Q: What is the starting design, and how does it sit on its target?

A: The target is a bacterial 3-hydroxylacyl-ACP dehydratase, and the design is a helical minibinder. Every structure and binding outcome here is a model's prediction, not a measurement.

Target: MQLNQKEIEALIPHSGAMSLLNEVLKWDEDHIICLANSHRSKHNPLRYENTLSSVCGVEYAAQAMAVHGALSKGDPDEEPRPGYLASIKNLDLLVSSLDDIESDLMIEAELLMRDKEFLVYQFRVLSEDLNLLSGRAIISIKGSSIN

Starting binder: MTREEKIREMAKKRYEQLKEAMPDASDKEKAEILAWGLLPPVIRMSKEELDLLEEITKELVKDDPEALEEVEEIFEQFRRIRQ

Predicted complex (target, then binder):
Amino acid sequence: MQLNQKEIEALIPHSGAMSLLNEVLKWDEDHIICLANSHRSKHNPLRYENTLSSVCGVEYAAQAMAVHGALSKGDPDEEPRPGYLASIKNLDLLVSSLDDIESDLMIEAELLMRDKEFLVYQFRVLSEDLNLLSGRAIISIKGSSIN
Amino acid sequence: MTREEKIREMAKKRYEQLKEAMPDASDKEKAEILAWGLLPPVIRMSKEELDLLEEITKELVKDDPEALEEVEEIFEQFRRIRQ
Repeated sequence: MQLNQKEIEALIPHSGAMSLLNEVLKWDEDHIICLANSHRSKHNPLRYENTLSSVCGVEYAAQAMAVHGALSKGDPDEEPRPGYLASIKNLDLLVSSLDDIESDLMIEAELLMRDKEFLVYQFRVLSEDLNLLSGRAIISIKGSSIN
Repeated sequence: MTREEKIREMAKKRYEQLKEAMPDASDKEKAEILAWGLLPPVIRMSKEELDLLEEITKELVKDDPEALEEVEEIFEQFRRIRQ
């Protein structure tokens, strides 16, 4: 269950340089693992004064969770609902910048809870064996589908 | 446009889009989502711009004390994250 960047861009509202993920390595109903190399791009839209702050990893995680939500439709008769980041708890920034990270980023997200109004994910961003940041995201799915 | 005008237009546009997308969400919930959705641009803001963005965001939700409190709490988190 792998997806390339073209397939990812079809599932989320970002494209071009703002589409940060390169690949979905695997996913199932509760998990997704993605790879990204855009942290090395000088055209990364989150870059500021030539620096990609580690907190930018939250946007990487948000895109991974959005892809997982699009892939993990439960009831095929139910209309898809957009998810909006409503809260982050326990945000732990273990590095200050992603610029020193030469290897690909690995983005892992685990769905901890789903109900009619919210999703709760635990997320981590890593490179090789180095943990870069982690947190718990609360995603509101109360919205309607809007064109 | 001035930098201040760009920041104000961005926040207002996002709030209007959010109100249309989530008409049944409470004002507190909309404020939470608006503020957290601002994290990517916040990364690129000075202290003065962040103060301005908070002021603008609070103006957008000023009629709901719970929403105001939530905006203040989230912007305090933004300031801690940037240290």

Binder helix 2 supplies most of the contacts. Its I33 and W36 lie along the target strand from Y84 to I88, L39 and I43 meet the target helix around V55, and R44 rests against target Y48. Binder A21, M22 and E29 gather near target K142 to S144, while I81 in helix 4 touches target V55 and L91.

Q: What comes of changing P to K at position 40, in helix 2?

A: Predicted binding is essentially unchanged. The proline only grazes target L46 and E59, whereas lysine lies against both, reaches target M18 and forms a salt bridge with E59. The cost of shielding charges from water may cancel that gain. The parent sequence, meaning the best design so far, keeps proline.

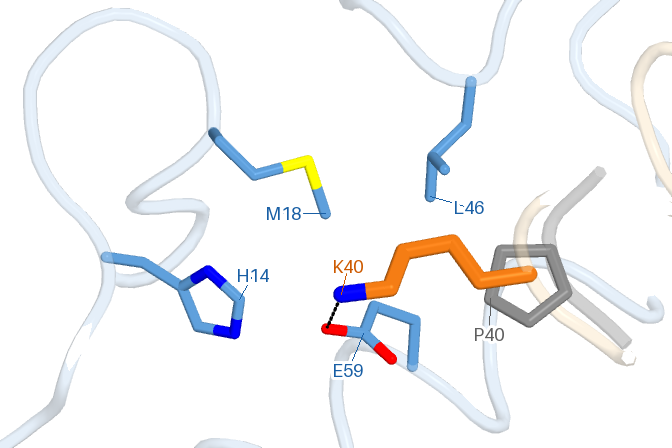
P to K at position 40 beside target M18, L46 and E59, with the old side chain gray, the new one orange and target residues blue. In every panel, a dashed line is a polar contact in that particular model; the text follows the consensus of the predictions, so the two can differ.

Q: And A to V at position 21, in helix 1?

A: Predicted affinity stays about level, so alanine remains. Valine keeps the backbone hydrogen bond to target S144 and adds contact with target Y84 and I146, but binder M22 loses touch with target K142, perhaps an even trade.

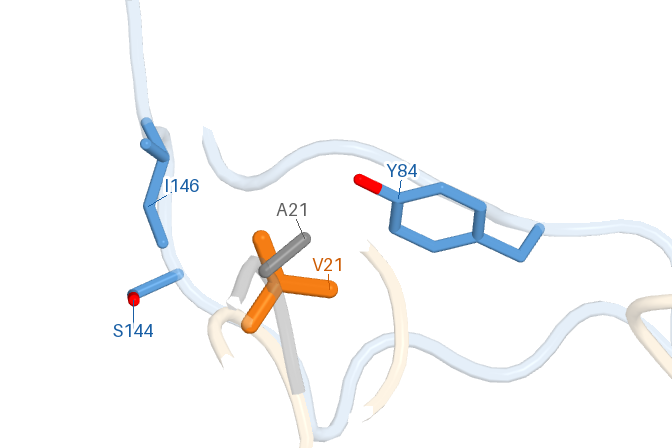
A to V at position 21, near target Y84, S144 and I146.

Q: What about A to D at position 21, M to F at 22, A to R at 25 and I to M at 81?

A: This candidate is a better predicted binder and becomes the parent sequence. D21 hydrogen-bonds to target Y84 and forms a salt bridge with target K142, which binder E29 gives up. In the following loop, the F22 ring fits against target Y84 and S140 to K142. R25, where alanine had no lasting contact, hydrogen-bonds to target S140 and the backbone of E117 and I141. M81 keeps isoleucine's partners. The new polar network plausibly helps, but no change is tested alone.

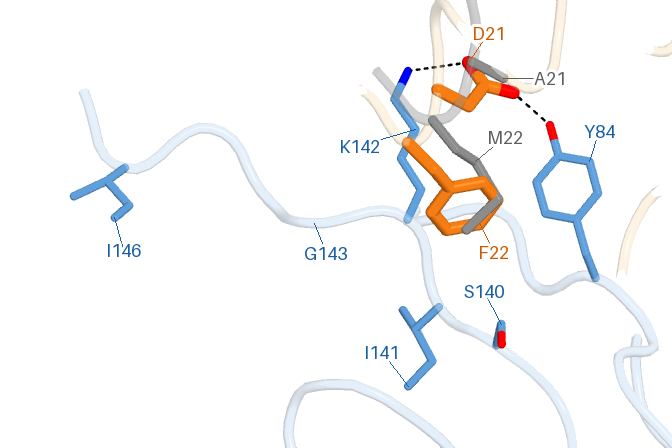
M to F at position 22 and A to D at 21, with target Y84 and S140 to G143.

Q: How do L to F at position 18 and D to Y at 21 fare?

A: Predicted binding is sharply reduced, and the model cannot place the candidate reliably. In the parent sequence, which stands, both residues touch target Y84. Two larger rings may crowd it, and tyrosine lacks the charge to pair with target K142.

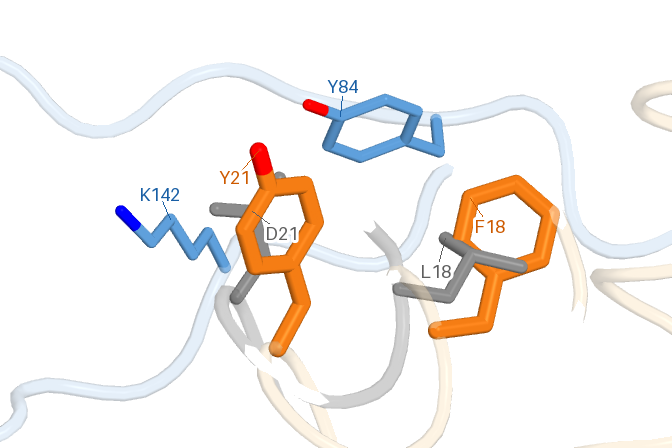
D to Y at position 21 and L to F at 18, near target Y84 and K142.

Q: Take K to E at position 12, I to A at 33, W to F at 36 and M to I at 81.

A: Predicted affinity is far lower, with no dependable binding arrangement, and none is kept. Binder K12 has no steady partner, and isoleucine at 81 matches the starting design. I33 and W36 cover the target strand from Y84 to I88, so shrinking both may leave it poorly packed, though the blame cannot be assigned.

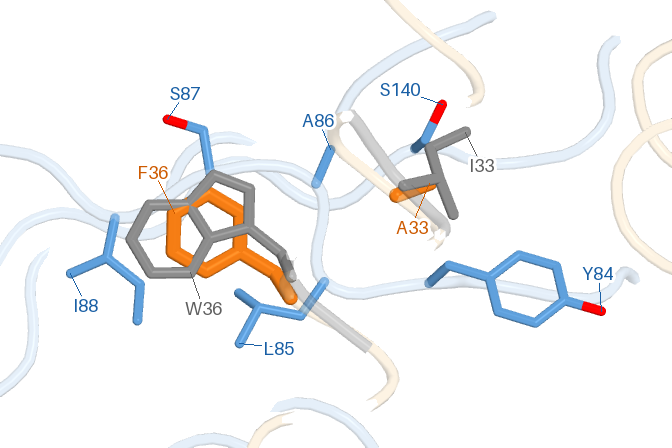
W to F at position 36 and I to A at 33, along target Y84 to I88.

Q: What follows from R to F at position 14, K to E at 28 and T to I at 57?

A: The predicted effect is positive, and all three carry forward. Binder R14 has no steady contact, but F14 lies against target Y84, adding nonpolar cover from helix 1. Positions 28 and 57 stay clear of the target, while binder P40 and R44 pick up target M18 and Y48, respectively. The aromatic pairing is a likely contributor, although it is not isolated.

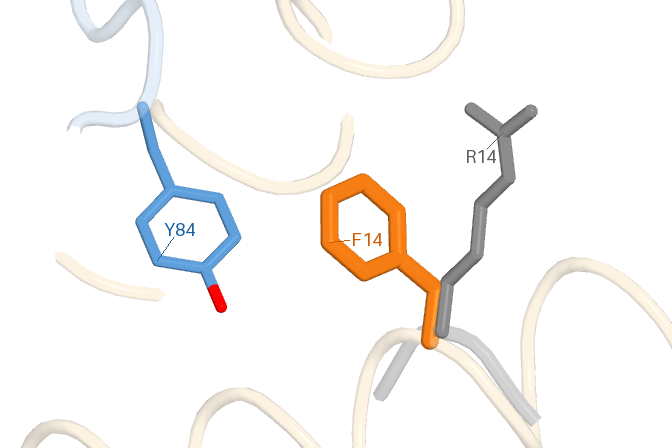
R to F at position 14, beside target Y84.

Q: What does W to F at position 36 do by itself?

A: Predicted binding is about the same, and tryptophan stays. Phenylalanine covers the same target residues, L85 to I88, and binder Q77 gains a hydrogen bond to the backbone of I88. The smaller ring seems sufficient, so it probably does not explain the earlier four-change result on its own.

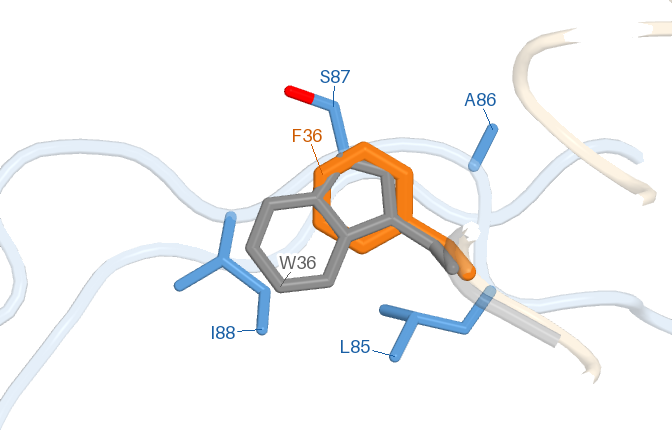
W to F at position 36, against target L85 to I88.

Q: And W to M at position 36?

A: That makes a poorer predicted binder, which is set aside. Methionine touches the same strand residues and the Q77 bond appears again, but binder R25 loses target F118 and binder P40 loses target M18. A flat, rigid ring may seat the binder better than a flexible chain.

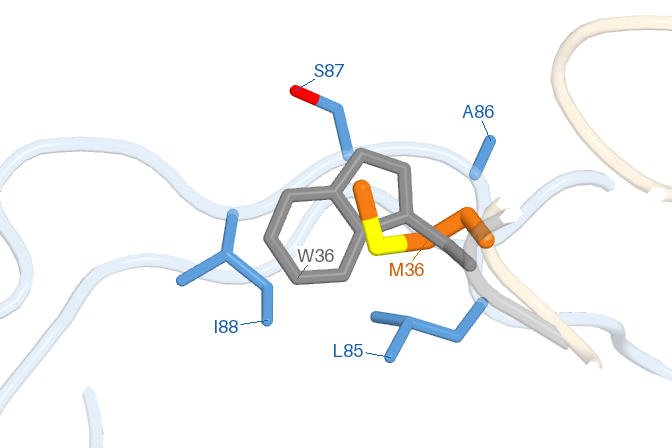
W to M at position 36, against target L85 to I88.

Q: What of R to L at position 25, P to H at 40 and M to Y at 45?

A: Predicted affinity is much lower, the placement is uncertain, and the parent sequence stays. Leucine cannot make arginine's hydrogen bonds to target E117, S140 and I141. Histidine adds bulk where proline meets target M18 and E59, while binder M45 only brushes target Y48. The missing bonds are one possible cause.

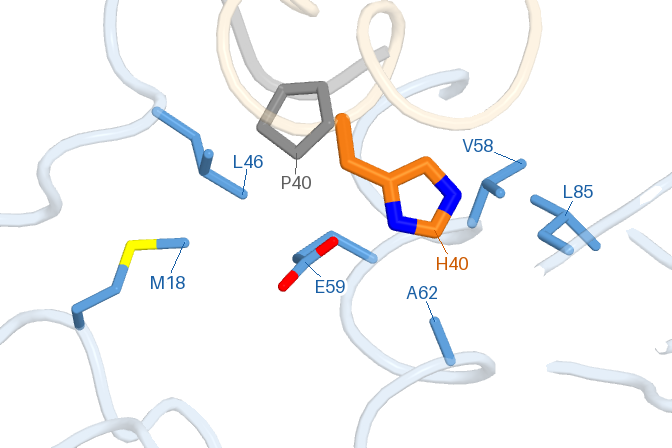
P to H at position 40, among target M18, L46, V58 and E59.

Q: How about R to K at position 82, in helix 4?

A: Predicted binding is improved, and K82 joins the parent sequence. Neither side chain holds a steady contact with the target, so the contacts do not explain the gain.

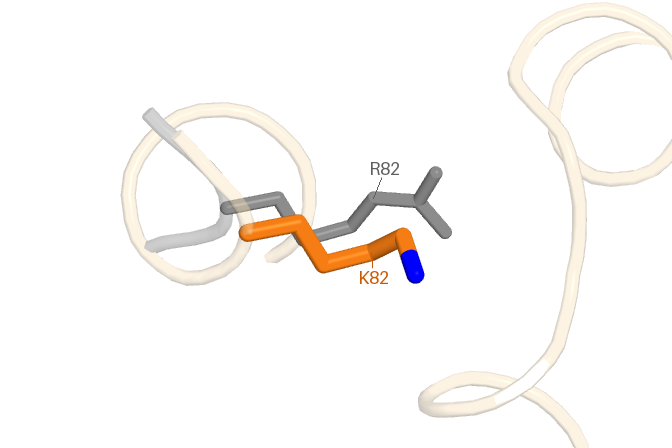
R to K at position 82, with no target residue close enough to draw.

Q: What happens with R to Y at position 44 and Q to H at 77?

A: The predicted effect is strongly negative, so both are dropped. Tyrosine retains a hydrogen bond to the backbone of target P45, but rests on that proline instead of target L46 and Y48. Position 77 barely reaches the target either way. Binder I33 also loses target S140, and binder I43 loses target V55, suggesting that helix 2 sits less snugly.

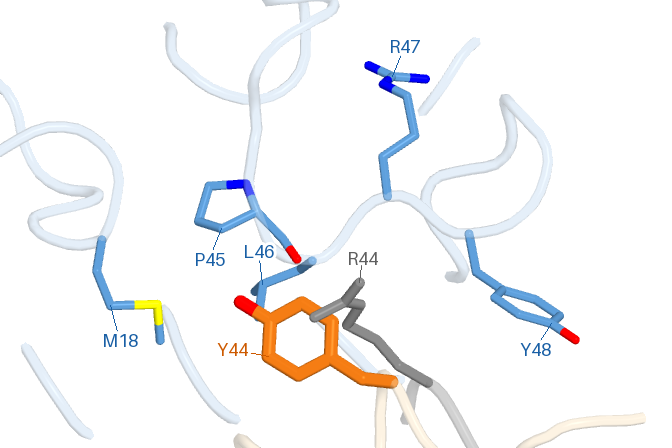
R to Y at position 44, beside target P45 to Y48.

Q: And P to E at position 41 with I to T at 74?

A: Predicted affinity is higher, and both enter the parent sequence. Neither position has a steady target contact before or after, but the backbone of binder S46 now hydrogen-bonds to target Y48. Removing a proline might let the end of helix 2 settle differently, an indirect and unproven explanation.

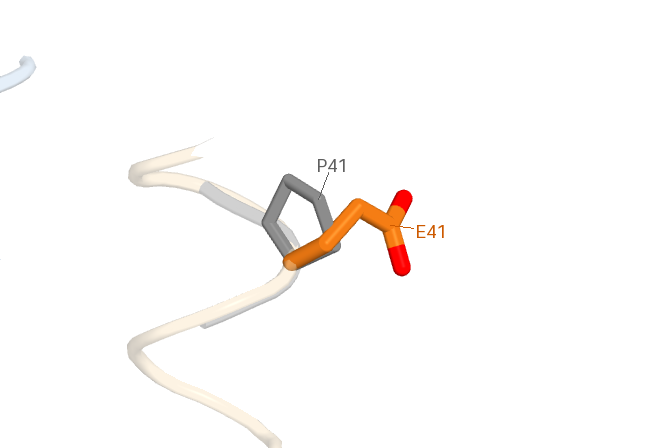
P to E at position 41, with no target residue near enough to show.

Q: What is the result of L to V at position 18 and L to Y at 39?

A: Predicted binding is reduced, and both leucines stay. The shorter valine no longer reaches target Y84. Tyrosine keeps target V58 and hydrogen-bonds to the backbone of V55, but binder P40 and I43 lose target E59 and V55, respectively. New contacts, including binder Q17 with target Y84, apparently fail to offset the lost packing.

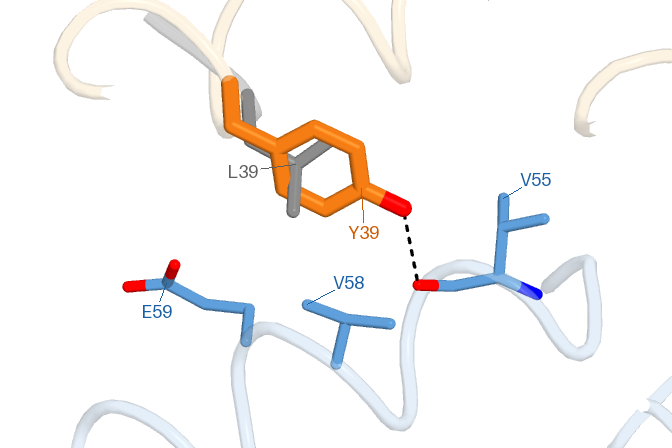
L to Y at position 39, near target V55, V58 and E59.

Q: Consider D to A at position 21, R to S at 25, I to A at 33 and L to E at 52.

A: The candidate is a far poorer predicted binder and is not kept. A21 trades the bonds to target Y84 and K142 for a backbone bond to G143. S25 loses arginine's network, A33 hardly touches the target strand, and position 52 stays off the interface. Binder E32 gains bonds to target S87 and K89, seemingly too little to make up for three shortened side chains.

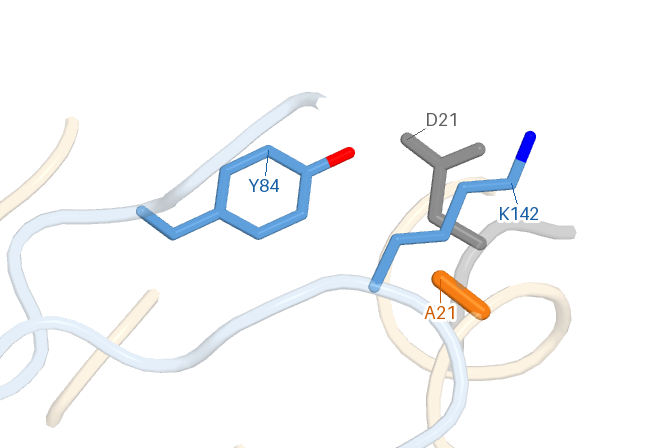
D to A at position 21, with target Y84 and K142.

Q: What about F to I at position 14, F to N at 22 and L to Q at 39?

A: Predicted affinity is far lower, with no trustworthy placement, so the parent sequence holds. Two rings leave target Y84, and a polar amide replaces the leucine against target V58. Lost nonpolar packing is a reasonable inference.

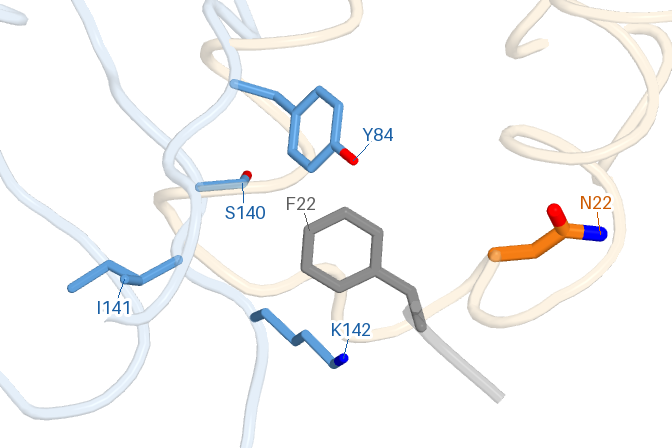
F to N at position 22, overlaid on the parent sequence's pose, with target Y84 and S140 to K142.

Q: And L to T at position 18, D to Y at 24 and R to L at 25?

A: Predicted binding is greatly reduced, and the changes are discarded. T18 loses target Y84, and L25 merely skims target S140. Y24 makes new hydrogen bonds to the backbone of target I141 and G143, but these apparently cannot replace what leucine and arginine provide.

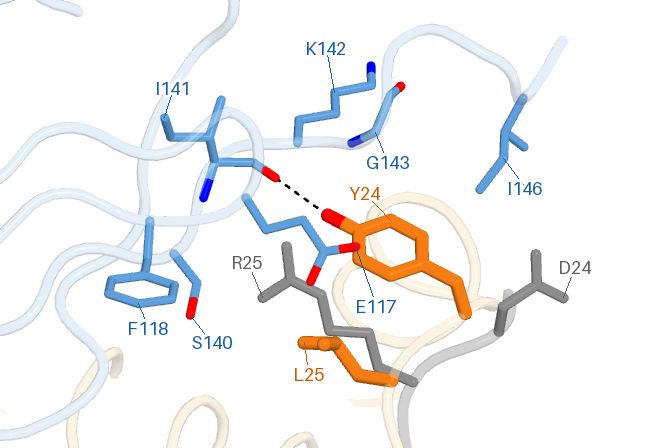
R to L at position 25 and D to Y at 24, near target E117, F118 and S140 to G143.

Q: Which design is best overall?

A: The parent sequence formed by the changes at positions 41 and 74. Its predicted binding is far better than at the start, and its interface is modelled with confidence.

Final binder: MTREEKIREMAKKFYEQLKEDFPDRSDEEKAEILAWGLLPEVIRMSKEELDLLEEIIKELVKDDPEALEEVEETFEQFRRMKQ

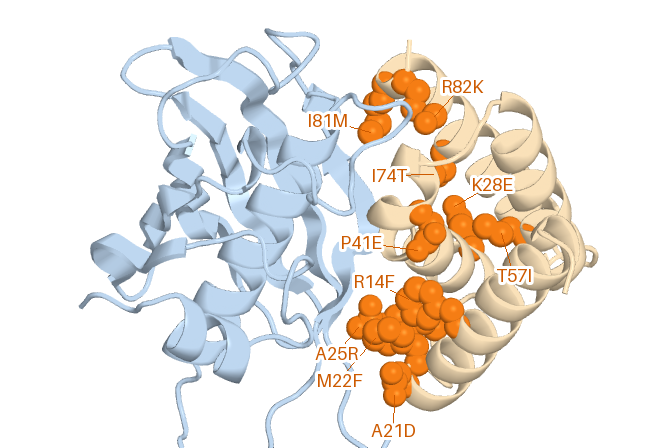
The whole final complex, with the target pale blue, the binder pale orange and side chains that differ from the start as orange spheres.

Q: What does this target want from a binder?

A: The predictions favor nonpolar cover around target Y84 from binder F14, L18, F22 and I33. Beside it they favor aspartate at 21, bonding to target Y84 and K142, and arginine at 25, reaching target S140 and nearby backbone. Position 36 prefers an aromatic ring over target L85 to I88, with tryptophan or phenylalanine outdoing methionine. Binder L39, I43 and M81 supply aliphatic packing around target V55, and R44 meets the target loop at P45 and L46.

The predictions disfavor shrinking the side chains around target Y84, replacing binder R25, or putting tyrosine at 21, 39 or 44, although each of those lessons comes from combined changes. An extra salt bridge or hydrogen bond alone is no guarantee of better predicted binding.